# Shaping a minibinder for a bacterial cupin

This site on a bacterial cupin domain-containing protein mixes greasy methionines and prolines with arginines, lysines and histidines. A binder has to cover the nonpolar surface without burying charged or polar groups that lack partners.

Target sequence: MPCPYFPASDLLRFRMIYLIAFILVCGYSKARTIKGEGRMKTLDLKNLIKFNPDKLTREMLDDKPEMRIALMCLEPGQKLTPHKAPMRLLMYVVEGKGTFTVGEELIEADEKTCIPCDPMVEHGFNADKGERLVVMAVVTPVD

Starting binder, 72 residues with three helices: MKLITKEDKEYIYNLMEEYNVSKEDTETMKEGIKLMEAYDNGELDPDNEEWQIIEIEYYIQYILRVIEKKLQ

All structures and outcomes here are model predictions, untested in the laboratory. Each variant changes the running best, initially the starting binder, and is compared with it.

## Helices 2 and 3

In helix 3, binder Ile54 packs against target Arg68. Binder Tyr58 hydrogen-bonds to that arginine and lies against target Pro86, Met87, Val139 and Pro141. Is Ile54Thr/Tyr58His worth synthesizing for tighter binding?

Result: No, it is predicted to bind worse, and its placement is uncertain. Both replacements are smaller and more polar, so they may cover this largely nonpolar patch poorly.

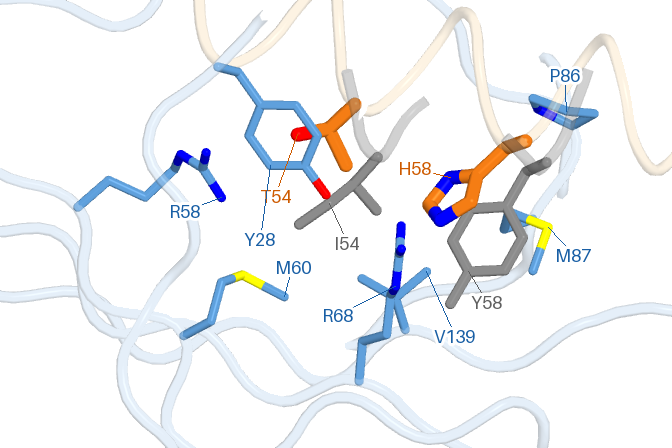
Tyr58His and Ile54Thr near target Arg68, Met87 and Val139, with old side chains gray, new ones orange and target residues blue. These views use one predicted model apiece and draw its polar contacts as dashes; the text follows the consensus of the predictions, so the two can differ.

Binder Glu31, in helix 2, touches target Met120, while binder Tyr59, in helix 3, rests on target Pro86 and Met120. If Glu31Met/Tyr59Glu were built, would it beat the running best?

Result: Probably not; it is predicted to fall far short, with no dependable binding position. Replacing a ring with a carboxylate against nonpolar side chains is a plausible cause, though Glu31Met may contribute.

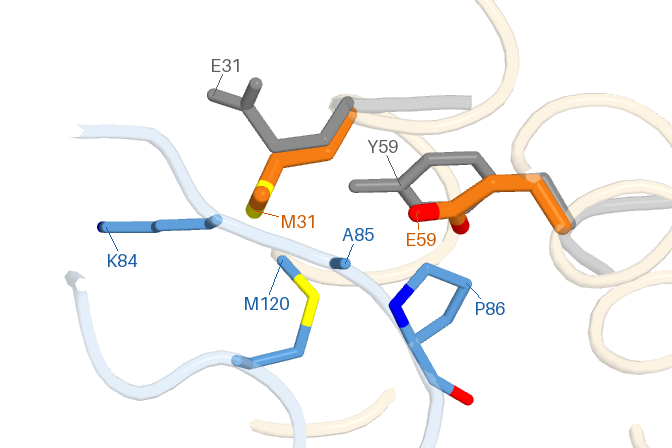
Tyr59Glu and Glu31Met, laid onto the earlier design's pose, with target Pro86 and Met120.

## The N-terminal side

Binder Tyr11, in helix 1, packs against target Ala8 and Leu12. How does Tyr11Glu fare against the running best?

Result: It fares about equally in the prediction. The glutamate only grazes those residues, and binder Glu27 gains a salt bridge to target Lys84. The ring's packing appears dispensable.

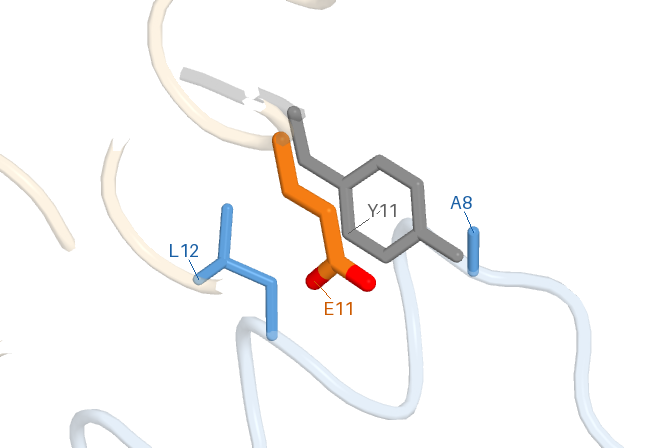
Tyr11Glu beside target Ala8 and Leu12.

The binder's terminal Met1 lies on target Tyr18, Leu19 and Phe22. Its Tyr39 (helix 2) brushes target Phe22, and its Ile67 (helix 3) touches target Leu12. How does Met1Gln/Tyr39Phe/Ile67Ala affect the binder?

Result: It probably matches the running best, which is kept. Binder Gln1 hydrogen-bonds to target Tyr18, binder Phe39 meets target Ile23, and the alanine scarcely reaches target Leu12. These contacts may matter little, or gains and losses may cancel.

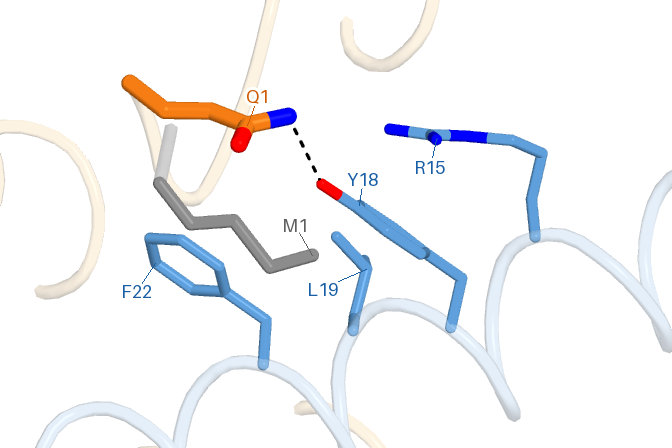
Met1Gln with target Tyr18, Leu19 and Phe22.

## Along helix 3 and its neighbors

Binder Tyr59 sits on target Pro86 and Met120, and binder Gln61 touches target Ile20. Would Tyr59Phe/Gln61Met be worth making for tighter binding?

Result: Likely yes; it is predicted to bind better and becomes the running best. The phenylalanine keeps the tyrosine's partners and adds target Lys84 and Ala85, while the methionine stays against target Ile20. Binder Trp51 gains target Met72 and Met87. Both changes remove polar groups from greasy surroundings, which may explain the gain, but their shares cannot be separated.

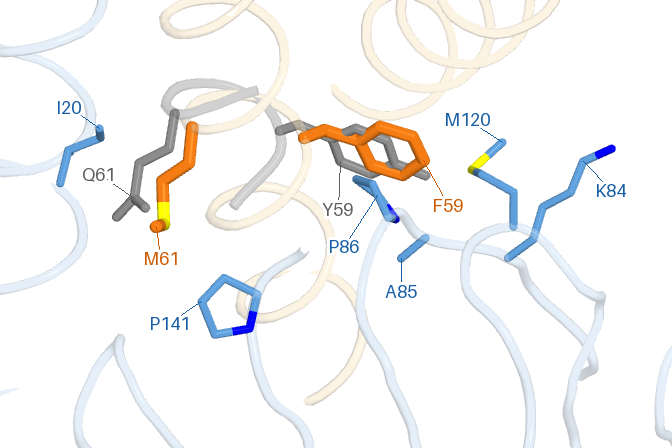
Tyr59Phe and Gln61Met with target Ile20, Ala85, Pro86 and Met120.

Farther along helix 3, binder Leu64 packs against target Arg13 and Met16. Assuming Leu64Gln were built, would it outdo the running best?

Result: Most likely, yes; the prediction improves and the change is carried forward. The glutamine only skims target Arg13, Met16, Ile17 and Ile20, so its own contacts do not explain the gain. Binder Trp51 now reaches target Ala137 and binder Ile54 meets target Arg58, suggesting that the helix settles differently against the strands.

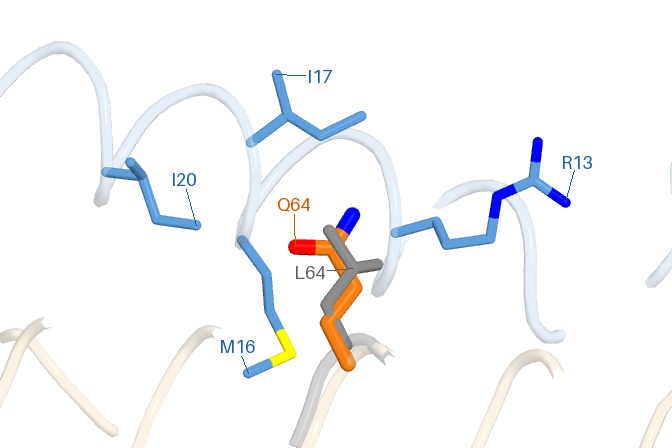
Leu64Gln among target Arg13, Met16, Ile17 and Ile20.

Binder Leu35, in helix 2, grazes target His83, and binder Met61 now rests on target Pro141. Binder Arg65 hydrogen-bonds to the backbone of target Val142 and also touches target Asp143. How does Leu35Arg/Met61Gln/Arg65Lys compare with the running best?

Result: It is predicted to fare far worse, and the binder shifts. The new arginine bonds to the backbone of target Lys84, but the glutamine has no lasting partner and the lysine hardly reaches target Val142. Exchanging two nonpolar residues for polar ones may cost more than the new bond repays.

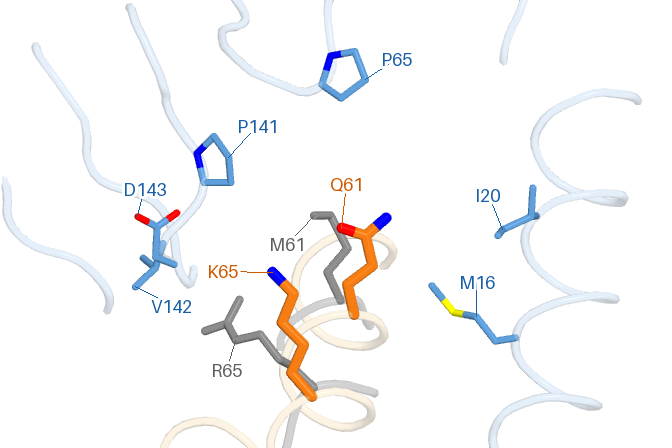
Met61Gln and Arg65Lys near target Pro141, Val142 and Asp143.

Binder Tyr58 hydrogen-bonds to target Arg68 and the Pro65 backbone while covering target Met87, Val139 and Pro141. Binder Ile60 touches target Met16 and Ile20, and binder Met61 touches target Pro141. What does Tyr58Thr/Ile60Trp/Met61Trp do to the binder?

Result: It probably underperforms by a wide margin, and no reliable placement emerges. Threonine cannot match the tyrosine's reach, and the tryptophans may crowd the interface.

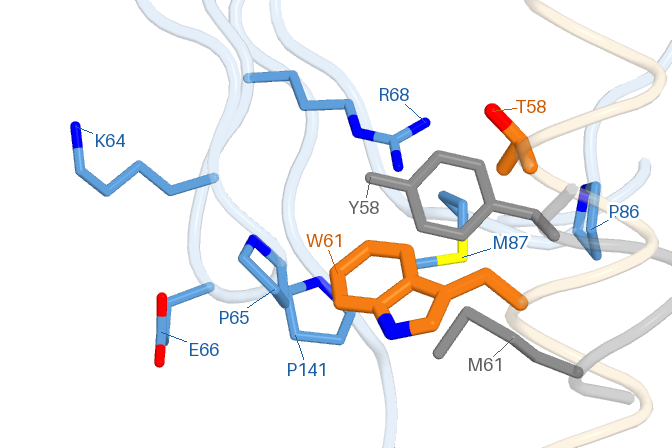
Tyr58Thr and Met61Trp with target Pro65, Arg68, Met87 and Pro141.

Early in helix 3, binder Gln52 makes only glancing contact with target His83. Does Gln52Arg merit synthesis if the goal is tighter binding?

Result: Probably not; predicted binding looks unchanged, and the running best stays. The arginine lies against target His83 and bonds to the backbone of target Lys84, while binder Glu31 loses contact with that lysine. Extra contacts need not bring a net gain.

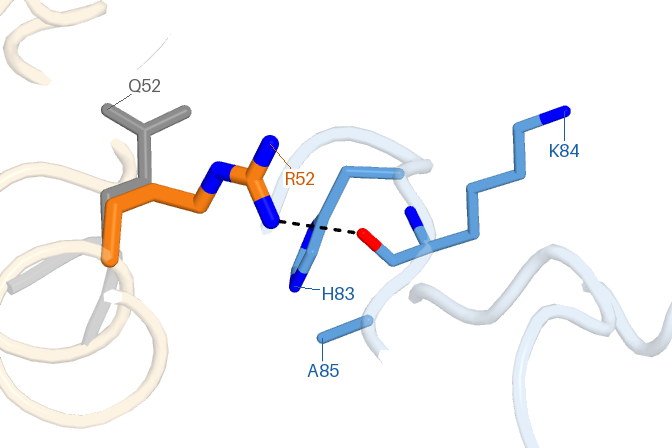
Gln52Arg beside target His83, Lys84 and Ala85.

## The binder's loop and polar contacts

Binder Leu35 brushes target His83, and binder Asp47, in the loop before helix 3, skims target Asp54, Lys55 and Leu56. Binder Glu57, in helix 3, forms a salt bridge with target Arg68. Would Leu35Asn/Asp47Val/Glu57Trp beat the running best?

Result: Probably not; it is modelled as far worse, in a shifted position. The asparagine finds no stable partner and the valine makes only light contacts. The tryptophan packs against target Tyr18, Ala21, Phe22, Val25 and Arg68, but cannot replace the salt bridge. That loss or the removal of Leu35 could be responsible.

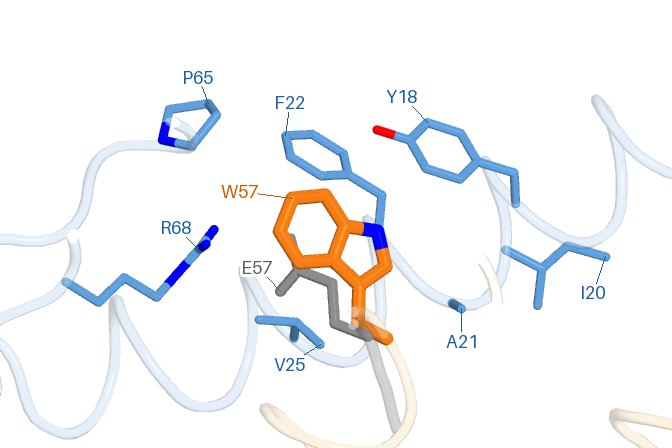
Glu57Trp with target Tyr18, Phe22, Val25 and Arg68.

The binder's loop residue Asn48 hydrogen-bonds to target Lys79 and Thr81 and touches target Leu80. Binder Glu55, in helix 3, bonds to target His123 and packs against target Ala85 and Met87. How does Asn48Glu/Glu55Tyr fare against the target?

Result: It is predicted to fare worse, and the binder moves. The new glutamate pairs with target Arg58 and the tyrosine bonds to target His83, but the original hydrogen bonds are gone. Those may have helped hold the binder in register.

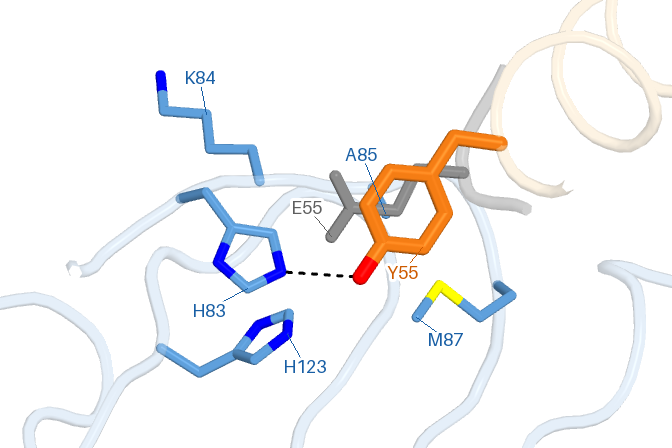
Glu55Tyr with target His83, Ala85, Met87 and His123.

Next to binder Glu55, with its bond to target His123, binder Ile56 only grazes target Ile23. What is the effect of Glu55Phe/Ile56Tyr?

Result: It probably falls far below the running best, with no trustworthy binding position. Phenylalanine cannot accept the histidine's hydrogen bond, and adjacent rings may be too bulky here.

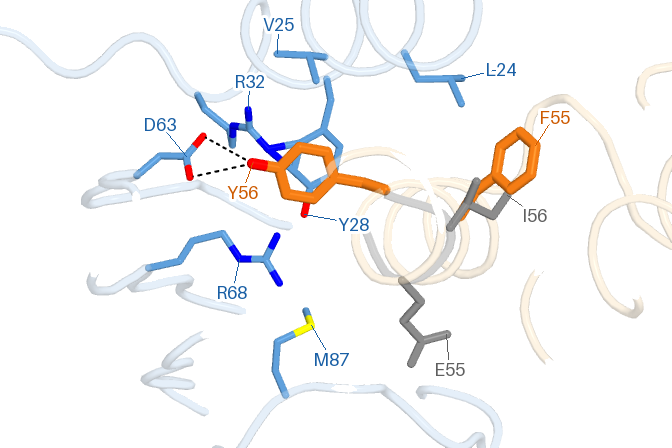
Ile56Tyr and Glu55Phe with target Leu24, Tyr28, Arg68 and Met87.

Binder Glu31 touches target Lys84 and Met120, binder Gln52 brushes target His83, and binder Arg65 bonds to the backbone of target Val142. Is Glu31Arg/Gln52Arg/Arg65Lys worth synthesizing for tighter binding?

Result: Yes, likely; predicted binding improves, and it becomes the running best. Binder Arg52 packs against target His83 and bonds to the Thr81 backbone, while binder Lys65 keeps the bond to target Val142. Binder Arg31 sits near target Lys84 despite their like charges. Gln52Arg alone made no clear difference, and the contacts do not reveal why the combination helps.

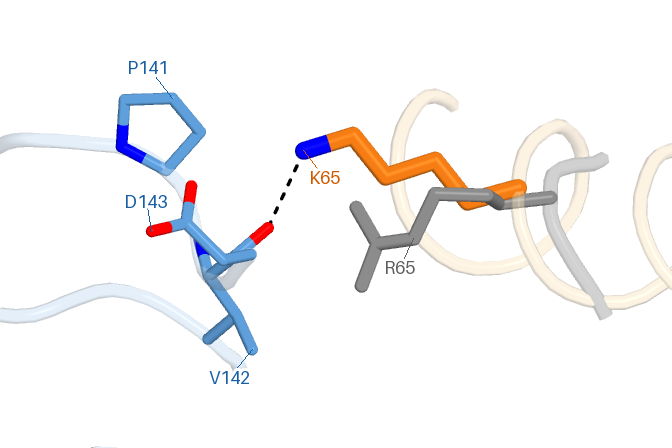
Arg65Lys beside target Pro141, Val142 and Asp143.

## The middle of helix 3 and the helix 2 flank

Binder Glu57 still forms its salt bridge with target Arg68. If Glu57Leu were made, would it surpass the running best?

Result: Probably not; it is predicted to fall far short and cannot be placed with confidence. This lone change suggests that the arginine needs an acidic partner, which leucine cannot supply.

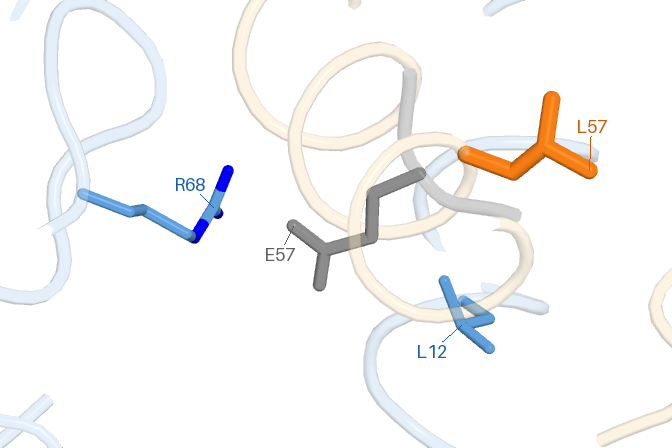
Glu57Leu, laid onto the earlier design's pose, with target Leu12 and Arg68.

The binder's loop residue Pro46 skims target Lys55. In helix 3, binder Glu50 meets target Arg58 through packing, a salt bridge and a backbone hydrogen bond, and binder Glu57 pairs with target Arg68. How does Pro46Ala/Glu50Asp/Glu57Asp compare?

Result: It fares about equally in the model and is not carried forward. The alanine still skims the lysine, and binder Asp50 loses its salt bridge but keeps its other contacts. Binder Asp57 retains the bridge to target Arg68, suggesting that charge matters more than length there.

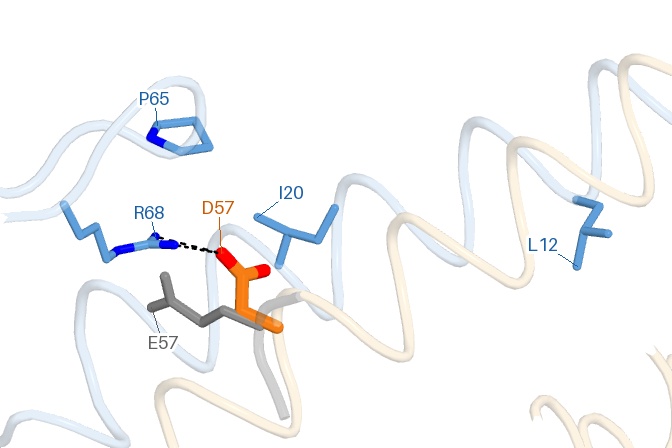
Glu57Asp with target Ile20, Pro65 and Arg68.

Binder Leu35, in helix 2, now packs against target His83. How does Leu35Lys affect the binder?

Result: It probably underperforms the running best by a long way. The lysine makes no lasting target contact, the binder shifts, and binder Asn48 loses hydrogen bonds to target Lys79 and Thr81. Variants carrying arginine or asparagine here also did badly, so a nonpolar side chain may be needed to seat this flank or support the binder's fold.

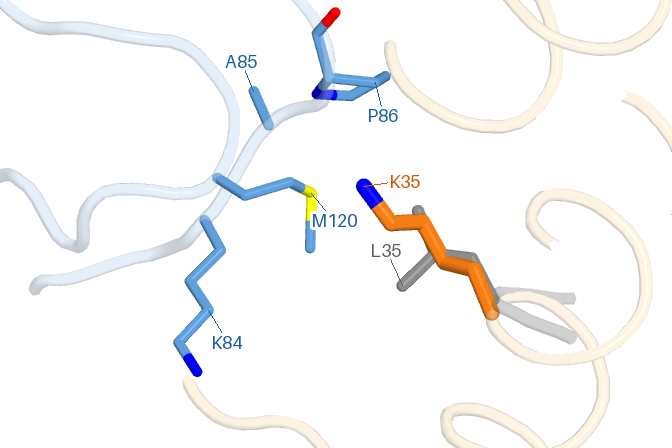
Leu35Lys, with the old binder laid onto the new pose, near target Lys84, Pro86 and Met120.

Binder Glu57 pairs with target Arg68, and binder Phe59 covers target Ala85, Pro86 and Met120. Would Glu57Met/Phe59Trp be worth making for tighter binding?

Result: No, it is predicted to bind far worse, without a settled position. Losing the acid could suffice, as with leucine, so the tryptophan's own effect remains unknown.

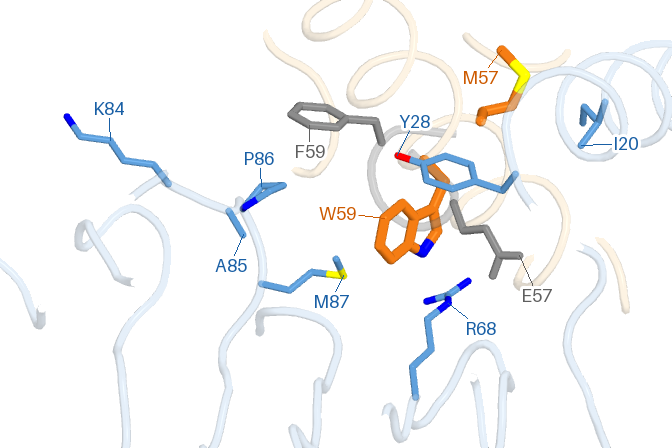
Phe59Trp and Glu57Met with target Arg68, Ala85 and Pro86.

## What this target wants from a binder

The best design carries Glu31Arg/Gln52Arg/Tyr59Phe/Gln61Met/Leu64Gln/Arg65Lys. It is predicted to bind far better than the starting binder, with a confidently modelled interface.

Final sequence: MKLITKEDKEYIYNLMEEYNVSKEDTETMKRGIKLMEAYDNGELDPDNEEWRIIEIEYFIMYIQKVIEKKLQ

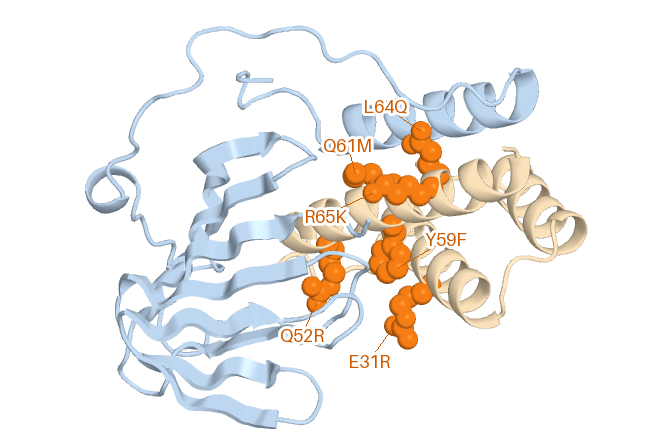
The final complex, with the target pale blue, the binder pale orange and side chains that differ from the start as orange spheres.

The predictions favor an interface carried by helix 3. Binder Trp51, never varied, nestles among target Met72, Leu80, Met87, Leu89, Ala137 and Val139. Binder Tyr58 combines nonpolar packing with hydrogen bonds, Phe59 covers target Pro86 and Met120, and Met61 rests on target Pro65 and Pro141. Support for these last three comes from combined changes.

Single changes give firmer guidance, favoring an acid at binder position 57 opposite target Arg68, leucine over lysine at 35, and glutamine over leucine at 64. The predictions also lean toward keeping binder Asn48 and Glu55, which hydrogen-bond to target Thr81 and to target His83 and His123, respectively. The binder's N-terminal side appears more forgiving.

The changes to avoid, by these predictions, are removing the charge at binder position 57, making 35 polar and, less certainly, shrinking the side chain at 58, putting an acid at 59 or placing a ring at 55.